A phenylalanine on a loop of the target, a bacterial amidohydrolase-related domain-containing protein, gathers side chains from both a strand and a helix of an 82-residue minibinder. The structures and binding effects described here may be plausible, but all are computed, not measured.

Target sequence: MAKLEETEKWIDTQITSNFLYGIGEFTPGNERQIRQLDTVFQALMDTRIYPVWVHTFHPVAMKGIKLLMSLCEKYLDIPVIFGHLGGSNWMDVIKFAKEHDNVYLDLSAAFASIATKIALTELPERCLYSSDAPYGEPYLYRQLIEFVSPDKRTAEMVLGENISRLLELH

Starting binder: MFKFYDPDGRIVAVTAYLKGGIPIMIFVPNPTDREEELLEEMARLTARIEEALAEDDEELAEELEEEQEEVLEEIEASVAAR

Co-folded model of the target and the binder:
Amino acid sequence: MAKLEETEKWIDTQITSNFLYGIGEFTPGNERQIRQLDTVFQALMDTRIYPVWVHTFHPVAMKGIKLLMSLCEKYLDIPVIFGHLGGSNWMDVIKFAKEHDNVYLDLSAAFASIATKIALTELPERCLYSSDAPYGEPYLYRQLIEFVSPDKRTAEMVLGENISRLLELH
Amino acid sequence: MFKFYDPDGRIVAVTAYLKGGIPIMIFVPNPTDREEELLEEMARLTARIEEALAEDDEELAEELEEEQEEVLEEIEASVAAR
Repeated sequence: MAKLEETEKWIDTQITSNFLYGIGEFTPGNERQIRQLDTVFQALMDTRIYPVWVHTFHPVAMKGIKLLMSLCEKYLDIPVIFGHLGGSNWMDVIKFAKEHDNVYLDLSAAFASIATKIALTELPERCLYSSDAPYGEPYLYRQLIEFVSPDKRTAEMVLGENISRLLELH
Repeated sequence: MFKFYDPDGRIVAVTAYLKGGIPIMIFVPNPTDREEELLEEMARLTARIEEALAEDDEELAEELEEEQEEVLEEIEASVAAR
């Protein structure tokens, strides 16, 4: 992933597959690696748009999250999934998502159940449920979503409809 | 490694690694029972690949990536036959 041209070639190779529907989860270890996502985003703009999923829990800190937010603002057509709801920075991530239609919220391993509840209440159509295998228990996470969702419709959207809609847009 | 589900709890998407190093998302809407089994196998392979990469065992990671491509081809064939 060092150069734009190499990244564009790799994506072009994968476009002929009926099974490329998104890119990620990227797990940046530092802010430099987050800045390097600009190359990935530009390559998607030059070839074909896919959702991009980025880890935003520890060790990613608020400075790194702000860099990712800047990329989301630069590339408004690219759906970006904030993995694990920004960890301890979940308030800022939810606020940003409310202001940016291309931002999606992954609820797996969220910092606290209140963060999950607020995200589901504020952005029911852009919250995503996943399991963090092998670290998470899918049954327990599903039960949490059903328990904290404000209504049955929200639970149905987050437990499957939202991710299906997002990935079908490829 | 992540697995995604539909509202009925069926596995519909997983992360995978292809040669070239970028993790990707694979999606099969409305999967058959066989396609669910293949997606679970993809998930097991992805977990093993992530473990091999964390241990810097590039040879094992490449072998597992090849197995993952074979499973993906079987998924593709199953979807095409529908």

That phenylalanine is target F19. The binder's third strand pairs with the target backbone around Y21 and G22, while its first strand lies along target Y129 to A133. Each step edits the parent sequence, the best design so far, and is judged against it.

Carrying I22L and E76R, the binder is predicted to bind better than the starting design. In its loop, binder L22 keeps target W10 and F26 and trades target M1 for I23 and V40, hydrophobic partners that suit leucine. On the second helix, R76 still rests against target F19 and adds a hydrogen bond to the backbone of target S17. Either edit could be responsible, and both are carried forward.

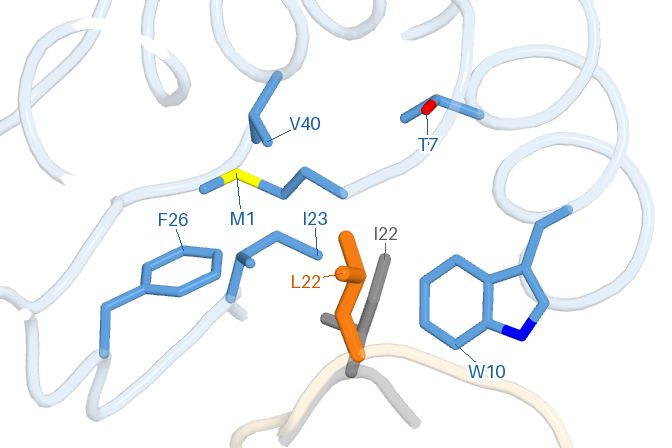
I22L beside target W10, I23, F26 and V40, with the old side chain gray, the new one orange and target residues blue. Here and below, any dashes link polar atoms that lie close in one sampled model; the text counts only contacts that most of the models share.

If we introduce F2Y, I24V and A47T, the prediction is looser binding. On the first strand, Y2 leaves target A133 and hydrogen-bonds to target E25 and H84, though such bonds may not repay the cost of taking polar groups out of water. Binder V24 keeps the isoleucine's partners, and T47 on the first helix settles against target P134. Elsewhere, binder Y5, P23 and V28 lose contacts. The parent sequence stands.

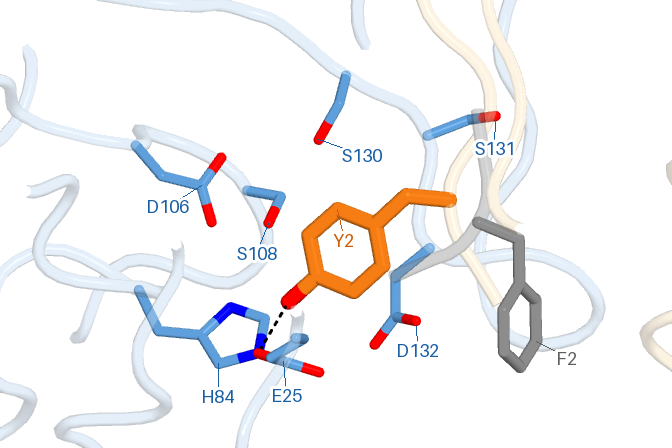
F2Y with target E25, H84 and D132.

The F2W, P7G and P23D variant shows far poorer predicted binding and is dropped. It cannot be placed reliably, so only the old contacts guide us. Tryptophan may be too bulky where binder F2 met target A133, glycine loosens a loop that touched target R142 and G160, and aspartate brings charge where P23 lay against target G24 and F26.

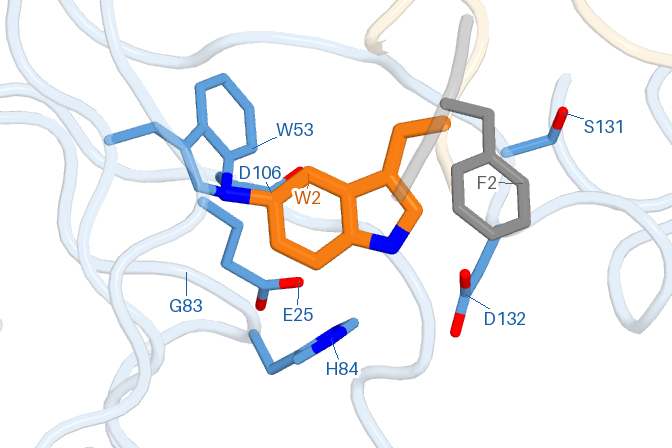
F2W with target E25, W53, H84 and D132.

Under P23L, P29Q and R76M, modelled binding is far worse, again with no dependable complex, and none is kept. Methionine cannot make the side-chain hydrogen bond that binder R76 gave target S17, while P29 on the third strand only grazed target E168. This step and the previous one both remove binder P23, which casts suspicion on that loss without isolating it.

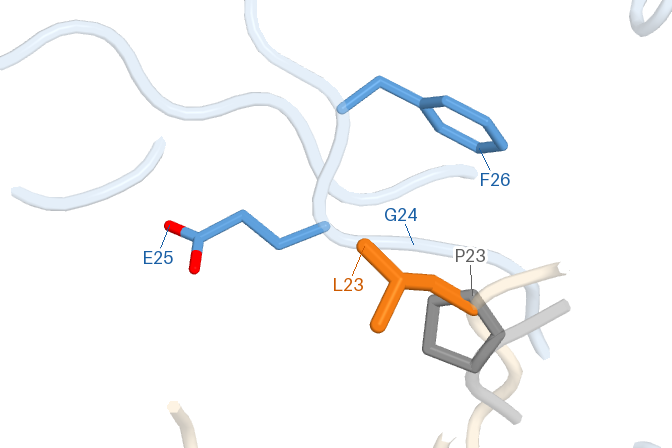
P23L with target G24, E25 and F26.

For the binder in complex with the target, P7S with V79Y is predicted to reduce affinity. Binder S7 keeps the backbone hydrogen bond to target R142 but loses the proline's contact with target G160. On the second helix, the larger Y79 finds only the valine's partner, target F19. Lost packing, here and at binder Y5 and P23, is a plausible cause, and both edits are discarded.

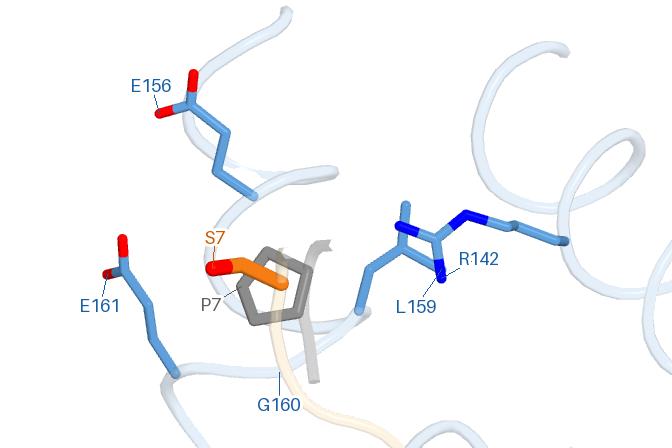
P7S with target R142, G160 and E161.

What D6P, A13G and L18P produce is tighter predicted binding, with the binder shifting on the target. Two loop positions that hardly reached it now engage: P6 against target G160, and P18 against target W10. G13 on the second strand makes no lasting contact. Binder Y5 gains a backbone hydrogen bond with target L159, and L22 gains one to target T7 while leaving W10. The prolines may stiffen their loops as well as offer nonpolar rings, but the credit cannot be divided. All three edits join the parent sequence.

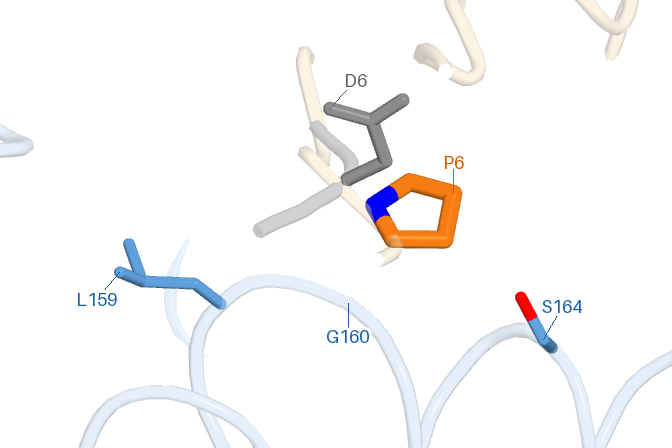
D6P with target L159, G160 and S164.

Carrying F4Y, the binder is expected to bind much like the parent sequence. This first-strand ring stays against target S130 and I163 and adds Y129, while binder I26 loses target Y21. The hydroxyl finds no evident hydrogen-bond partner, and the edit is not adopted at this step.

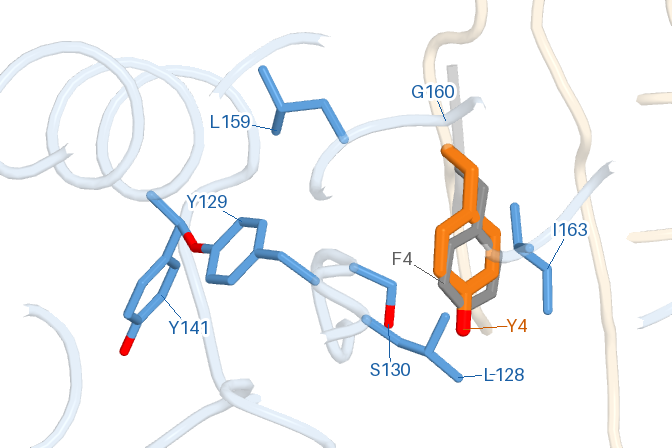
F4Y with target Y129, S130 and I163.

If we introduce P7M, P23G and V28L, we see looser binding in the model. Binder M7 only brushes target E161, where the proline sat snugly, and L28 on the third strand lets go of target F19. G23 retains its backbone hydrogen bond with target G24 but has no ring to lay against G24 and F26. Each site gives up packing, which probably explains the result, and the parent sequence is unchanged.

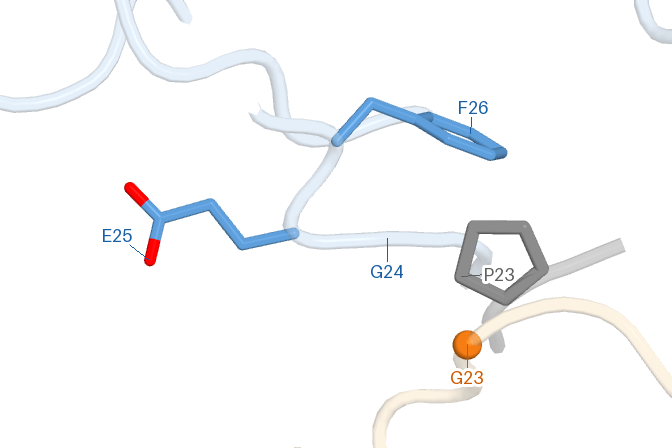
P23G with target G24, E25 and F26.

The M25S variant shows essentially unchanged predicted binding. On the third strand, serine gives up the methionine's reach to target W53, keeps the backbone pairing with target G22, and adds hydrogen bonds to the backbone of target G24. Polar gains seem to offset the lost hydrophobic contact. The parent sequence keeps M25.

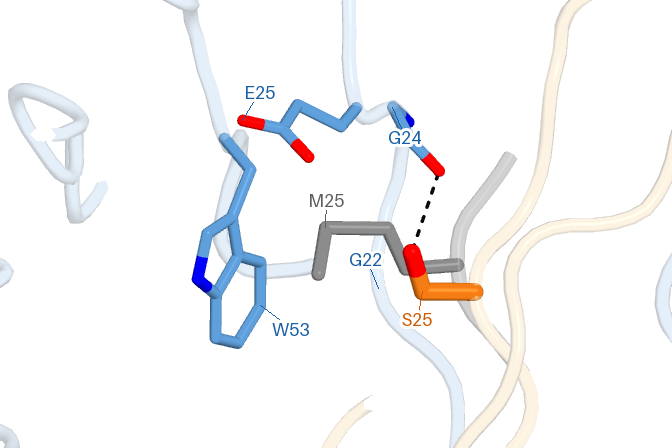
M25S with target G22, G24 and W53.

Under P6T, L22H and E69R, computed binding is far worse and the binder moves, so all three are rejected. T6 loses target G160, and neighbouring binder Y5 loses its backbone bond with target L159. The more polar H22 touches target W10 and F26 but gives up K3, L4, T7 and V40. R69, on the second helix, finds no stable partner. Disturbing both loops likely outweighs the new contacts that binder F2 and F4 make with target W53.

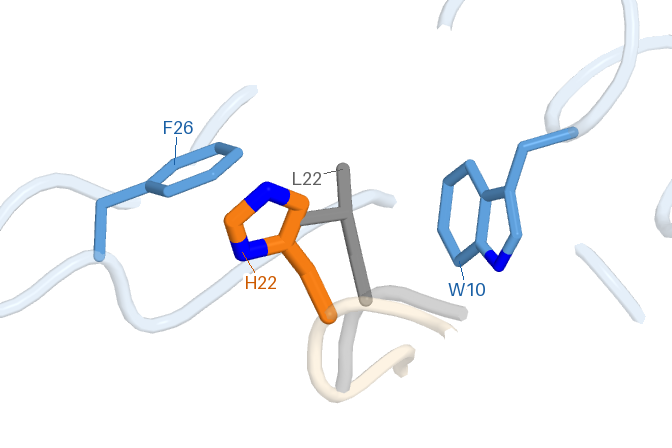
L22H with target W10 and F26, the old binder laid onto the new pose.

In the modelled complex, I26L is roughly neutral for affinity. Moving the branch of this third-strand side chain preserves contact with target F19 and Y21 but loses W10, which binder L22 picks up. The site appears to accept either isomer, and I26 stays.

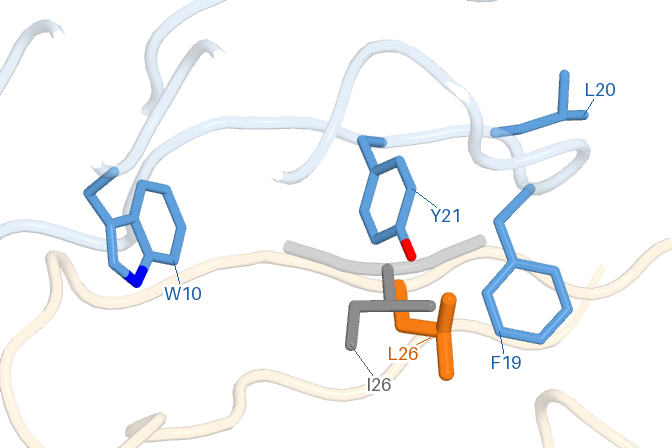
I26L with target W10, F19 and Y21.

What Y5K and I24V produce is practically unaltered predicted binding. Binder K5 loses the ring's contacts with target Y141 and R142 but retains the backbone bond with L159. V24 keeps target W10 and its backbone bond with target G24, exchanging Y21 for L20. The main chain may matter more than the exact side chain at these positions. Neither edit is retained.

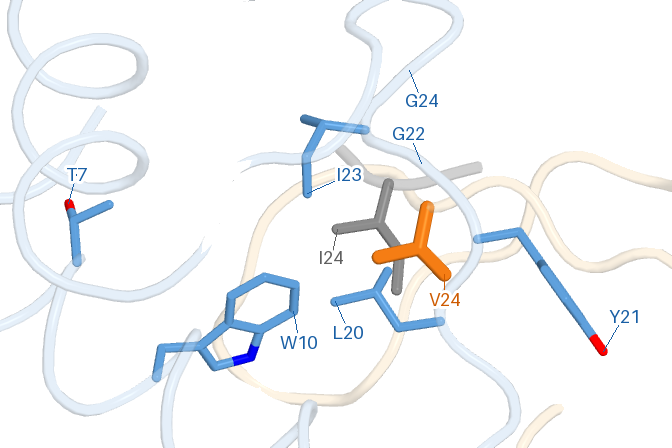
I24V with target W10, L20, Y21 and G24.

Carrying T15Q, M25D and F27N, the binder is predicted to bind far worse than the parent sequence, which stands. No trustworthy placement emerges. Binder T15, on the second strand, was peripheral, but M25 and F27 both lay against target W53, and F27 also covered target L20, Y21 and L167. A carboxylate and a small amide probably suit that hydrophobic surface poorly. Since serine was tolerated at position 25, the new charge or the missing ring is a likelier cause than losing methionine itself.

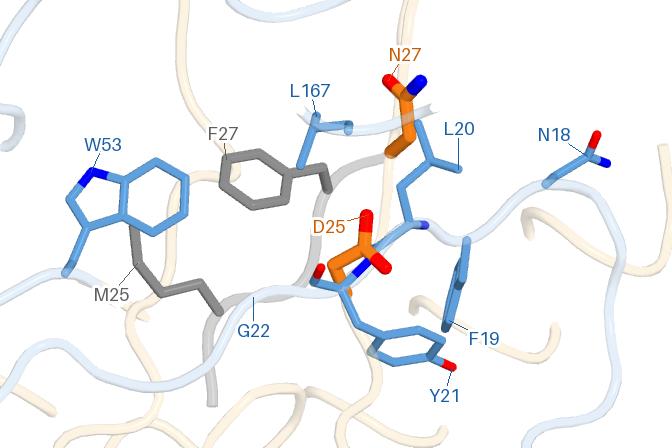
M25D and F27N laid onto the earlier design's pose, with target L20, Y21, W53 and L167.

If we introduce K3I, T15P and M42Q, the model gives tighter binding. Binder K3 only skimmed the target, whereas I3 makes a backbone hydrogen bond with target S131 and leans on A133. Beta-branched residues favor extended conformations, so isoleucine may steady this strand pairing. P15 and Q42 make no persistent target contact, though they could act through the binder's fold. Binder L22 also trades target T7 and F26 for W10 and I11. All three edits are carried forward.

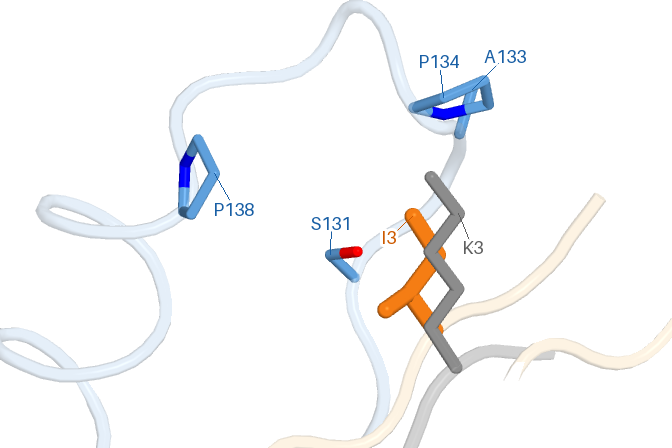
K3I with target S131, A133 and P134.

The F4Y variant of this new parent sequence shows better predicted binding, and the edit is kept. Y4 touches target Y129, S130 and I163, just as the phenylalanine did, so the contacts do not explain the gain. The same edit was neutral earlier, which suggests that its value depends on context, perhaps on the adjacent I3.

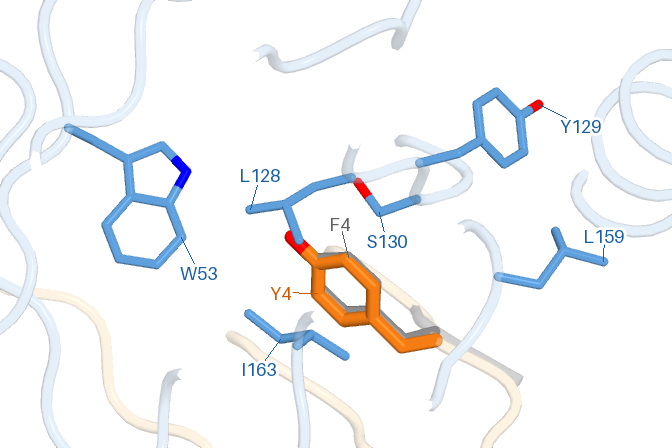
F4Y with target W53, Y129, S130 and I163.

That design is the best of the run, carrying K3I, F4Y, D6P, A13G, T15P, L18P, I22L, M42Q and E76R. It is predicted to bind far better than the start, through a confidently modelled interface.

Final binder: MFIYYPPDGRIVGVPAYPKGGLPIMIFVPNPTDREEELLEEQARLTARIEEALAEDDEELAEELEEEQEEVLEEIRASVAAR

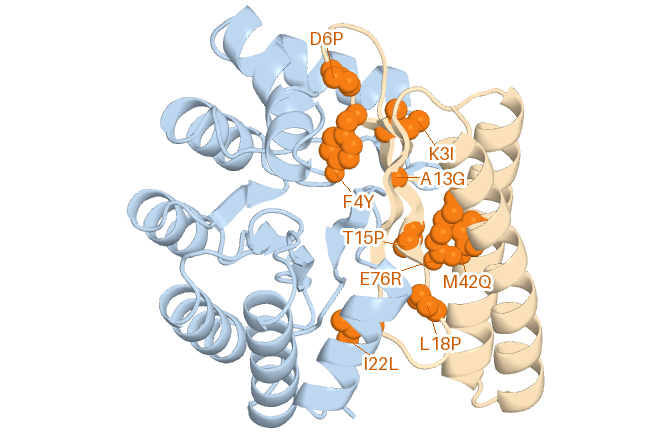
The final complex, target pale blue and binder pale orange, with side chains that differ from the start as orange spheres.

The predictions favor a binder that pairs its backbone with two stretches of this target: binder positions 1 and 3 with target A133 and S131, and positions 23 to 27 with target L20 to G24. Along the first, they favor isoleucine at 3 together with tyrosine at 4, a backbone bond from 5 to target L159, and prolines at 6 and 7 against target G160 and E161. Around the second, they favor nonpolar side chains: proline at 18 and leucine at 22 on target W10, proline at 23 on target F26, aliphatic residues at 24 and 26, and phenylalanine at 27 by target W53 and L167. Binder I75 and V79 cover target F19, while R76 ends up hydrogen-bonded to target Y21.

There is some latitude at binder positions 5, 24, 25 and 26. The things to avoid, each seen only alongside other edits, are replacing P7 or P23, enlarging F2, putting charge at 25, and making 22 or 27 polar.